# A minibinder for Nitrososphaera chorismate lyase

The target is 4-hydroxybenzoate synthetase (chorismate lyase) from Nitrososphaera.

Target sequence: MMVTTMTKEEAAGDFGRTVLEMIAALERRKGATLSIEQKILLAETGTVEQVLSILTGSAVKVKVVRQTLADSVIRREVIISSAASGRLLVRARSKVYCKVLPAEIVNKLMQEKRGIGTIIHNAGLETCRRLVRFGLGPGKHHPYRVYRIMHKGKTAFEIREDILI

Starting binder: DEDDDESDDPELRRARRAIRRIFRKNGLSAKAPLKGLSDDEILDVYFDEASDVDLQGGSEEDEKKAFRRIMRHIRRLQ

Modelled complex:
């Protein structure tokens, strides 16, 4: 579960409306209709693993497919799948800007296989989430979102999630 | 952003600007490699290959590495 330190401004009633407007704009721009499940996954700000478990009726497995560190940036790719069926649900690509983070957090990221949100939550790191963009992948079947996790006003994480359901 | 009739997508403008700057520093025209790519493809190239240099800054060597990554990525799309 990712815990964001939402500012009052980000938690105001307009946040939900802004996300709905972004989804509607994506549908109009692409000539597409997203399912209710896809809209929920684009808009949720909690833990995507929990939402996926509820939507699919199954526990999920998180697998780190690849993680590299170069030039103080960790690049991490994660696949989230149904534990019951093996169905691929979400593919996440992350960049971690290590210079922005305390060394303790960087070490945990290098050692742990759990999601970035869980690591941030367990460490009590003050963050806020900034939605960058919704988009639609090739073939108009798989929406994606890009967001940044800010720490002390600087980008600490940049995350792209492709929704495969 | 000049290819987007709605032209209110600041992240696309930033992505194009960052990629074009990297190309110019490596002696190439910025137009040809991006021609024919969709907005989502350009944003994907930016996310994977250029956003670290754009957001964090980088040495001349970092930008040369980004240039090579960008060109490799674009070739895969074609």

All structures and effects on binding described here are computed predictions, not measurements.

## 1. Asp52Ile + Gln56Phe

The binder variant Asp52Ile + Gln56Phe ranks far lower than the starting design, which remains the incumbent. Both original residues, in helix 3, rest against target Tyr97, and Asp52 forms salt bridges with target Arg75 and Lys95. The variant cannot be placed reliably, plausibly because its hydrophobic side chains leave those charges without a partner.

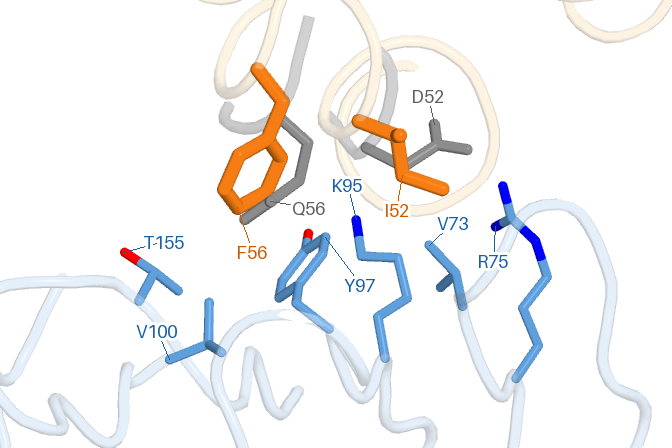
Asp52Ile + Gln56Phe near target Arg75, Lys95 and Tyr97, with old side chains gray, new ones orange and target residues blue. The close-ups each come from a single predicted structure, whose polar contacts are dashed; the discussion ignores those that don't recur across predictions.

## 2. Asp44Glu

With Asp44Glu the modelled interface improves, and the variant becomes the incumbent. In helix 3, the aspartate pairs with target Arg93 and Arg160. Glutamate keeps only the Arg93 salt bridge but packs against both arginines, suggesting that its extra methylene more than repays the lost ion pair.

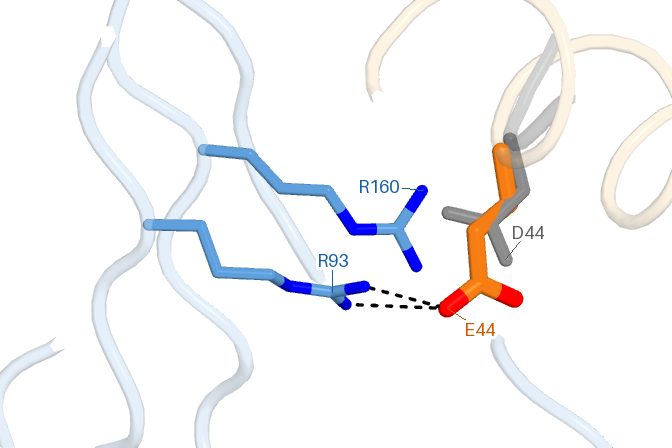
Asp44Glu beside target Arg93 and Arg160.

## 3. Lys65Arg

Lys65Arg ranks about level with the incumbent and is not kept. Either side chain reaches from helix 4 to form a salt bridge with target Asp71, so the two cations appear interchangeable. Elsewhere, binder Leu55 loses its packing against target Tyr97.

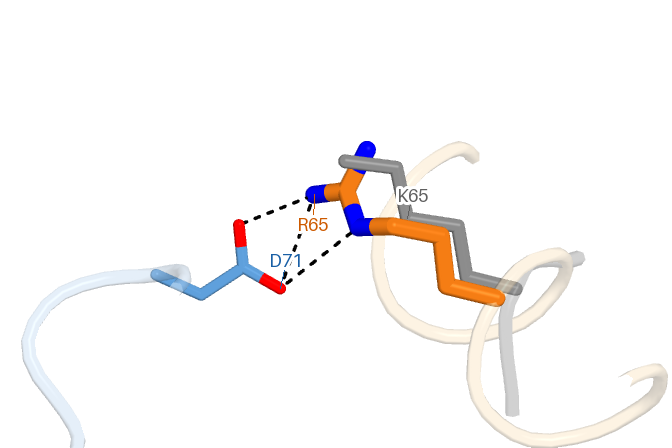
Lys65Arg beside target Asp71.

## 4. Asp40Glu + Glu44Asp + Gln56Asp

Asp40Glu + Glu44Asp + Gln56Asp, all in helix 3, underperforms in silico. Binder position 40 retains its salt bridges to target Lys30 and Arg133, and position 56 still lies against target Tyr97. Reverting position 44 surrenders the packing against target Arg93 and Arg160, a likely cost, although the other substitutions may contribute.

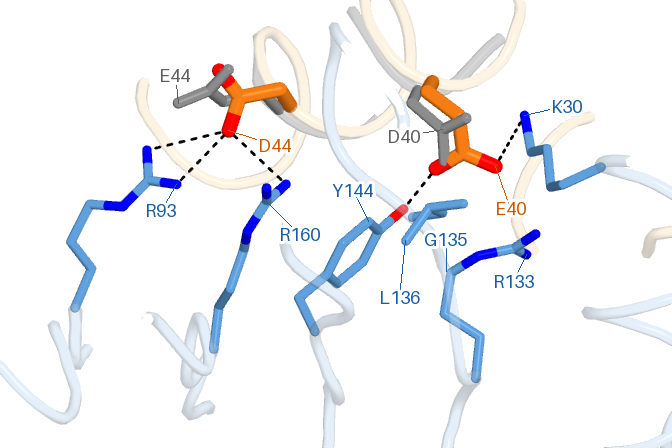
Asp40Glu + Glu44Asp among target Lys30, Arg93, Arg133, Tyr144 and Arg160.

## 5. Asp40Tyr

Asp40Tyr makes the modelled interface deteriorate sharply. The tyrosine contacts target Gly137, Pro138, Tyr144 and Arg160, hydrogen bonding to the last, but gives up the salt bridges to target Lys30 and Arg133. Binder Glu11, Glu44 and Leu55 also lose contacts. Aromatic packing seems a poor replacement for negative charge here.

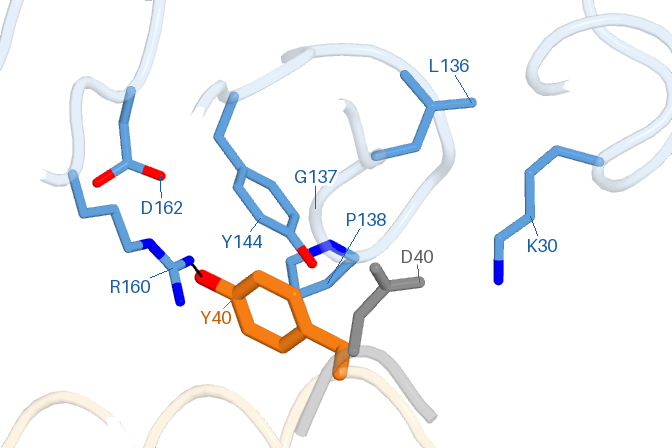
Asp40Tyr near target Lys30, Pro138, Tyr144 and Arg160.

## 6. Asp9Arg + Asp40Gln + Leu43Tyr

Asp9Arg + Asp40Gln + Leu43Tyr ranks far lower. In the incumbent, all three positions engage target Arg133: the loop residue Asp9 and Asp40 by charge, and Leu43 of helix 3 by packing. No dependable binding geometry emerges for the variant. Removing two acids and adding a cation around an arginine is probably unfavorable, but the individual effects cannot be separated.

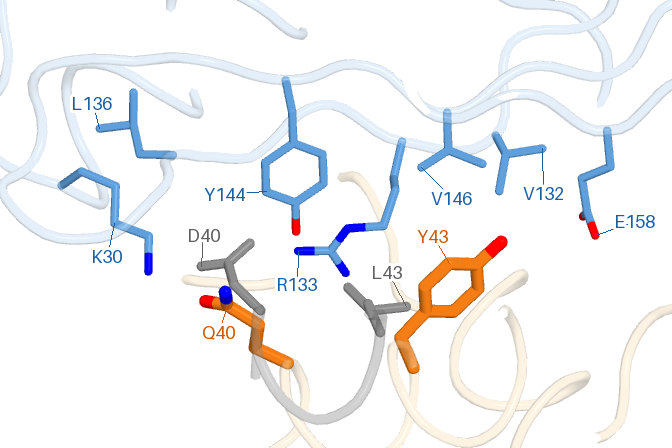
Asp40Gln + Leu43Tyr near target Lys30, Arg133 and Tyr144.

## 7. Asp9Trp + Leu55Ala

Asp9Trp + Leu55Ala underperforms heavily in silico. Tryptophan forfeits the salt bridge to target Arg133 and finds no lasting partner. In helix 3, alanine loses leucine's packing against target Tyr97 and only grazes target Arg75 as the binder shifts. Either loss could account for the decline.

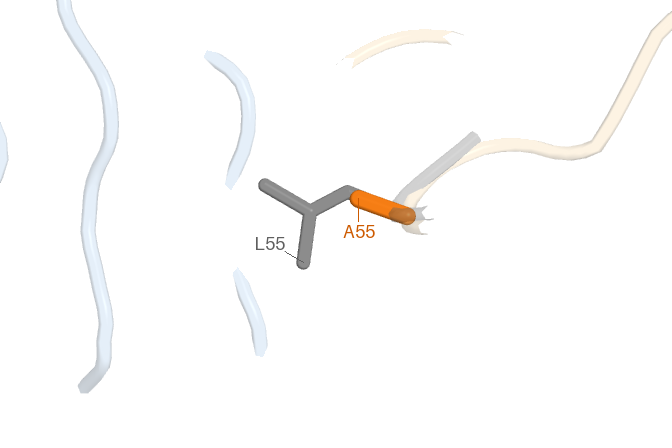
Leu55Ala, with the old binder superimposed on the new pose.

## 8. Asp40Ser + Arg69Tyr

With Asp40Ser + Arg69Tyr, the design ranks far lower. Replacing Arg69 in helix 4 should ease repulsion from target Arg75, but serine cannot supply the charge that position 40 offers target Lys30 and Arg133. The binder's placement becomes uncertain. This fits a need for an acid at 40, without excluding harm from the tyrosine.

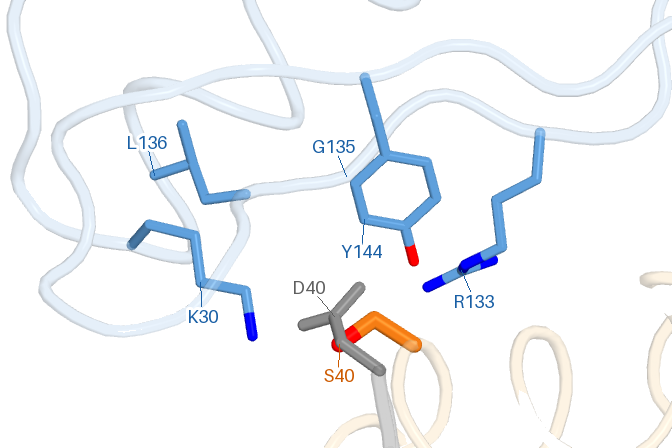
Asp40Ser near target Lys30, Arg133 and Tyr144.

## 9. Ser51Ala + Asp62Arg

On introducing Ser51Ala + Asp62Arg, the modelled interface deteriorates. In helix 4, arginine turns a like-charge encounter with target Asp71 into a salt bridge, though it approaches the positive target Lys99. In helix 3, alanine removes serine's hydrogen bonds to target Lys95, Tyr97 and Glu158. That loss, the new repulsion or both may outweigh the added ion pair.

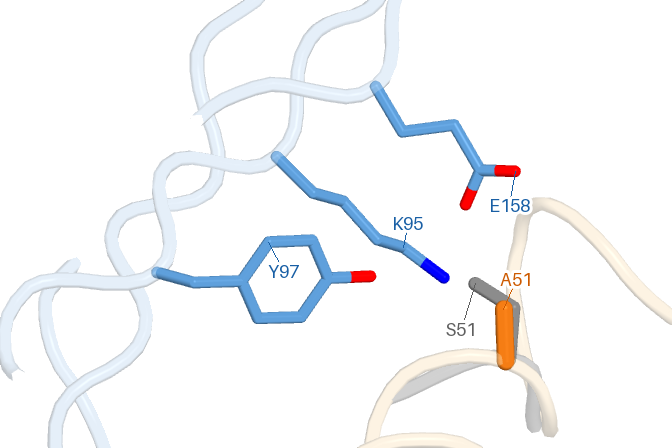
Ser51Ala beside target Lys95, Tyr97 and Glu158.

## 10. Asp40Glu + Gln56Tyr

Asp40Glu + Gln56Tyr outperforms the incumbent in silico, and both substitutions are carried forward with Asp44Glu. Binder Glu40 preserves the salt bridges and the hydrogen bond to target Tyr144 while also reaching target Pro138. Binder Tyr56 stays against target Tyr97 and adds a hydrogen bond to the backbone of target Thr155.

Nearby, binder Phe47 and Leu55 gain packing with target Lys95 and Thr155, respectively, while binder Glu11 loses its hold on target Val132 and Arg148. Extending contacts while conserving existing ones may explain the gain, but neither substitution is tested alone.

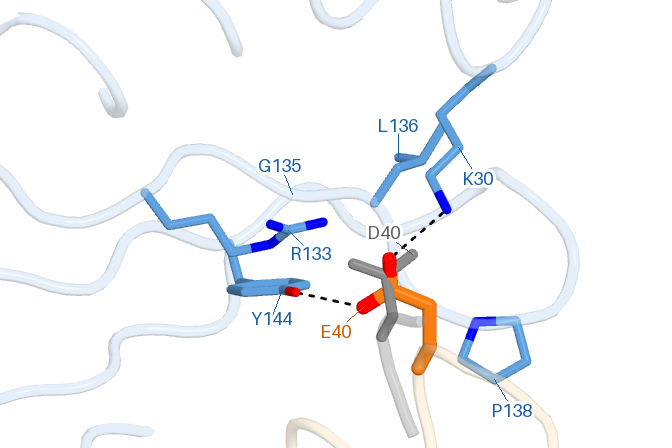
Asp40Glu among target Lys30, Arg133, Pro138 and Tyr144.

## 11. Gly58Glu

Gly58Glu ranks lower than the new incumbent. The loop glycine has no persistent target contact, and glutamate merely brushes target Thr68 and Arg75 in a different binding pose. The loop may depend on glycine's backbone freedom.

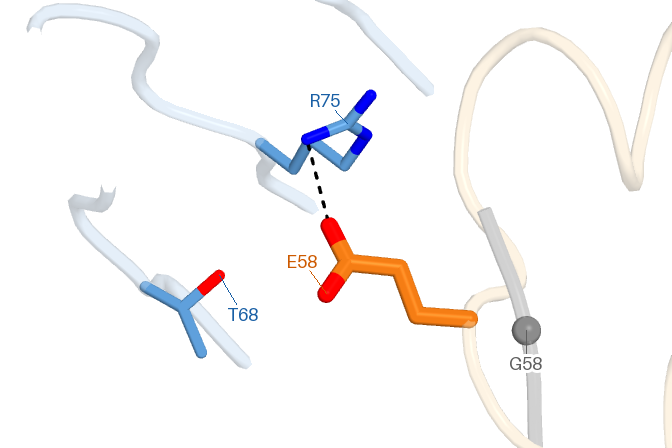
Gly58Glu near target Thr68 and Arg75, with the old binder superimposed on the new pose.

## 12. Glu11Val + Asp48Gln

Glu11Val + Asp48Gln underperforms by a wide margin in silico. Binder Glu11, in helix 1, only skims target Val132 and Arg133, whereas Asp48, in helix 3, packs and forms a salt bridge with target Arg93. The variant has no trustworthy pose. Neutralizing position 48 is the likelier cause, though it is not isolated.

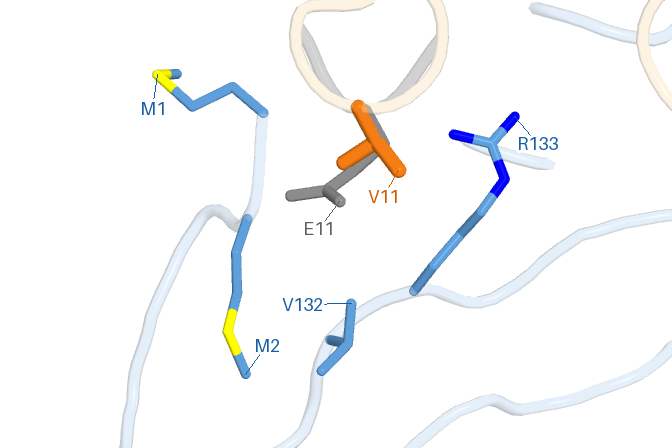
Glu11Val near target Val132 and Arg133, with the variant superimposed on the earlier pose.

## 13. Asp62Gln

Asp62Gln alone ranks lower. It removes a negative charge close to target Asp71, but the glutamine makes no consistent contact and the binder sits differently. Relieving repulsion would be expected to help, so the local contacts do not explain the result.

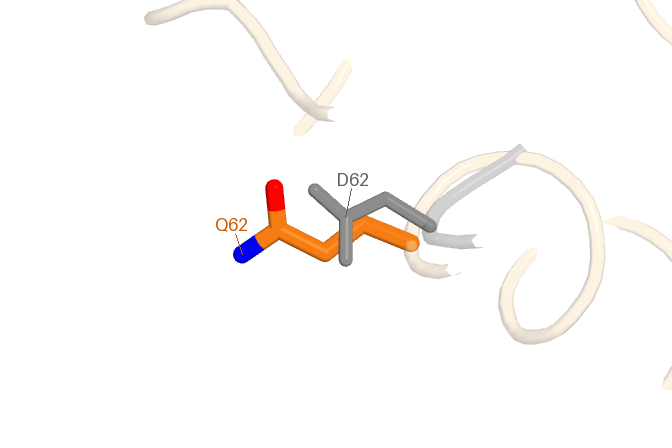
Asp62Gln, with the old binder superimposed on the new pose.

## 14. Ile70Val

Ile70Val leaves the ranking essentially unchanged, and the incumbent stays. Neither side chain at this helix 4 position steadily engages the target, which probably explains why losing a methyl group matters little.

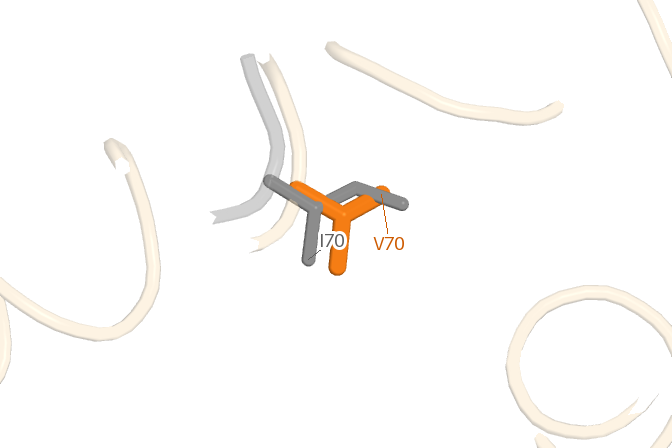
Ile70Val in the binder.

## 15. Asp4Glu + Leu43Phe

With Asp4Glu + Leu43Phe, the modelled interface deteriorates. Binder position 4, in a loop, has no stable target contact in either form. Phenylalanine, like leucine, rests on target Arg133, but the pose shifts: binder Glu40 and Glu44 lose packing against target Pro138 and Arg93, respectively. The bulkier ring may be displacing helix 3.

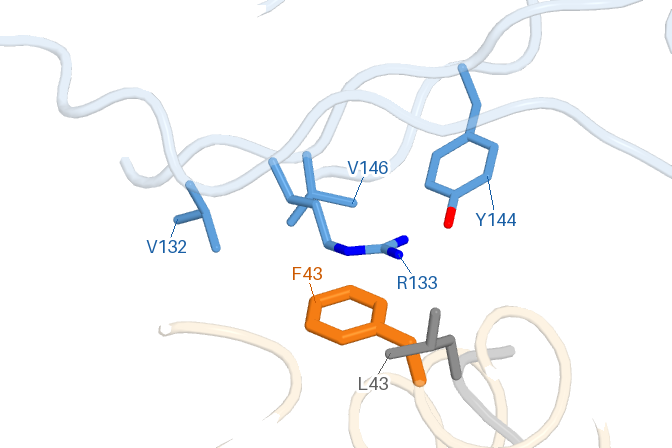
Leu43Phe near target Val132, Arg133, Tyr144 and Val146.

## 16. Asp4Glu + Asp62Gln + Phe67Leu

Asp4Glu + Asp62Gln + Phe67Leu ranks higher and becomes the incumbent. Binder Gln62 now packs against target Asp71 without the former repulsion, while positions 4 and 67 have no steady target contact before or after. Because Asp62Gln alone ranks lower, its companions evidently matter. Leu67 might alter how helix 4 settles, but the contacts do not establish this.

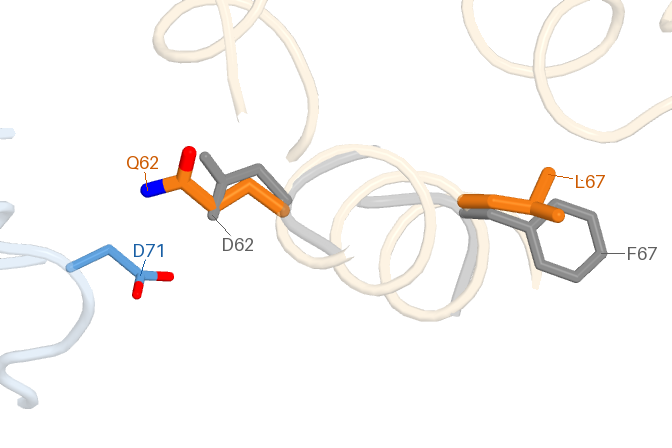
Asp62Gln + Phe67Leu, shown with target Asp71.

## 17. Ser51Glu

Ser51Glu ranks far lower and is discarded. The serine hydrogen bonds to target Lys95 and Glu158, whereas the variant yields no credible docking arrangement. Glutamate probably crowds this site and brings a like charge toward target Glu158.

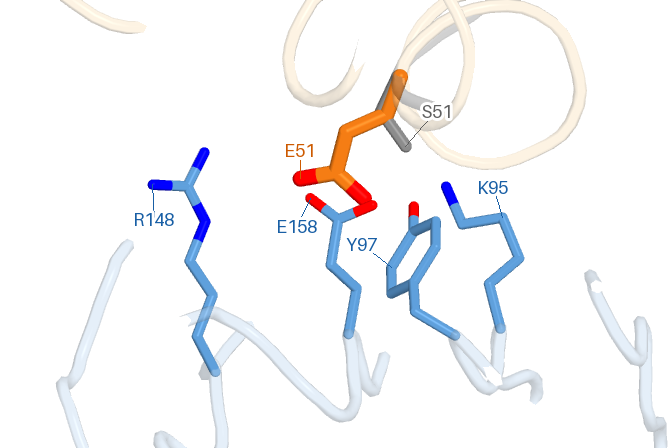
Ser51Glu near target Lys95, Tyr97, Arg148 and Glu158, with the variant superimposed on the earlier pose.

## The final design and the target's preferences

The best design is variant 16, which ranks far higher than the start and carries Asp4Glu + Asp40Glu + Asp44Glu + Gln56Tyr + Asp62Gln + Phe67Leu.

Final sequence: DEDEDESDDPELRRARRAIRRIFRKNGLSAKAPLKGLSDEEILEVYFDEASDVDLYGGSEEQEKKALRRIMRHIRRLQ

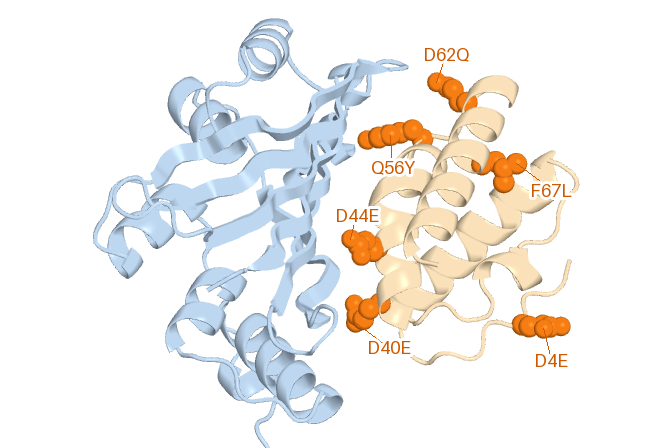
The final complex, with the target pale blue, the binder pale orange and side chains that differ from the start as orange spheres.

The predictions favor an acidic helix 3 laid across the target's basic surface. Binder Glu40 pairs with target Lys30 and Arg133, Glu44 and Asp48 with target Arg93, and Asp52 with target Arg75. At position 44, glutamate is preferred to aspartate. Binder Asp9 and Glu11 supply further acids for target Arg133.

Between these charges, the favored design relies on close fit. Binder Phe47, never varied, packs broadly, including against target Val146 and Ile159. Leucines serve at 43 and 55, a small hydroxyl side chain at 51, and a tyrosine at 56 that combines packing on target Tyr97 with a hydrogen bond to the target backbone. In helix 4, a cation at 65 meets target Asp71, while glutamine at 62 is favored only in combination.

The predictions argue against removing the helix 3 acids, putting glutamate at 51 or 58 and, less certainly, enlarging Leu43 or shortening Leu55.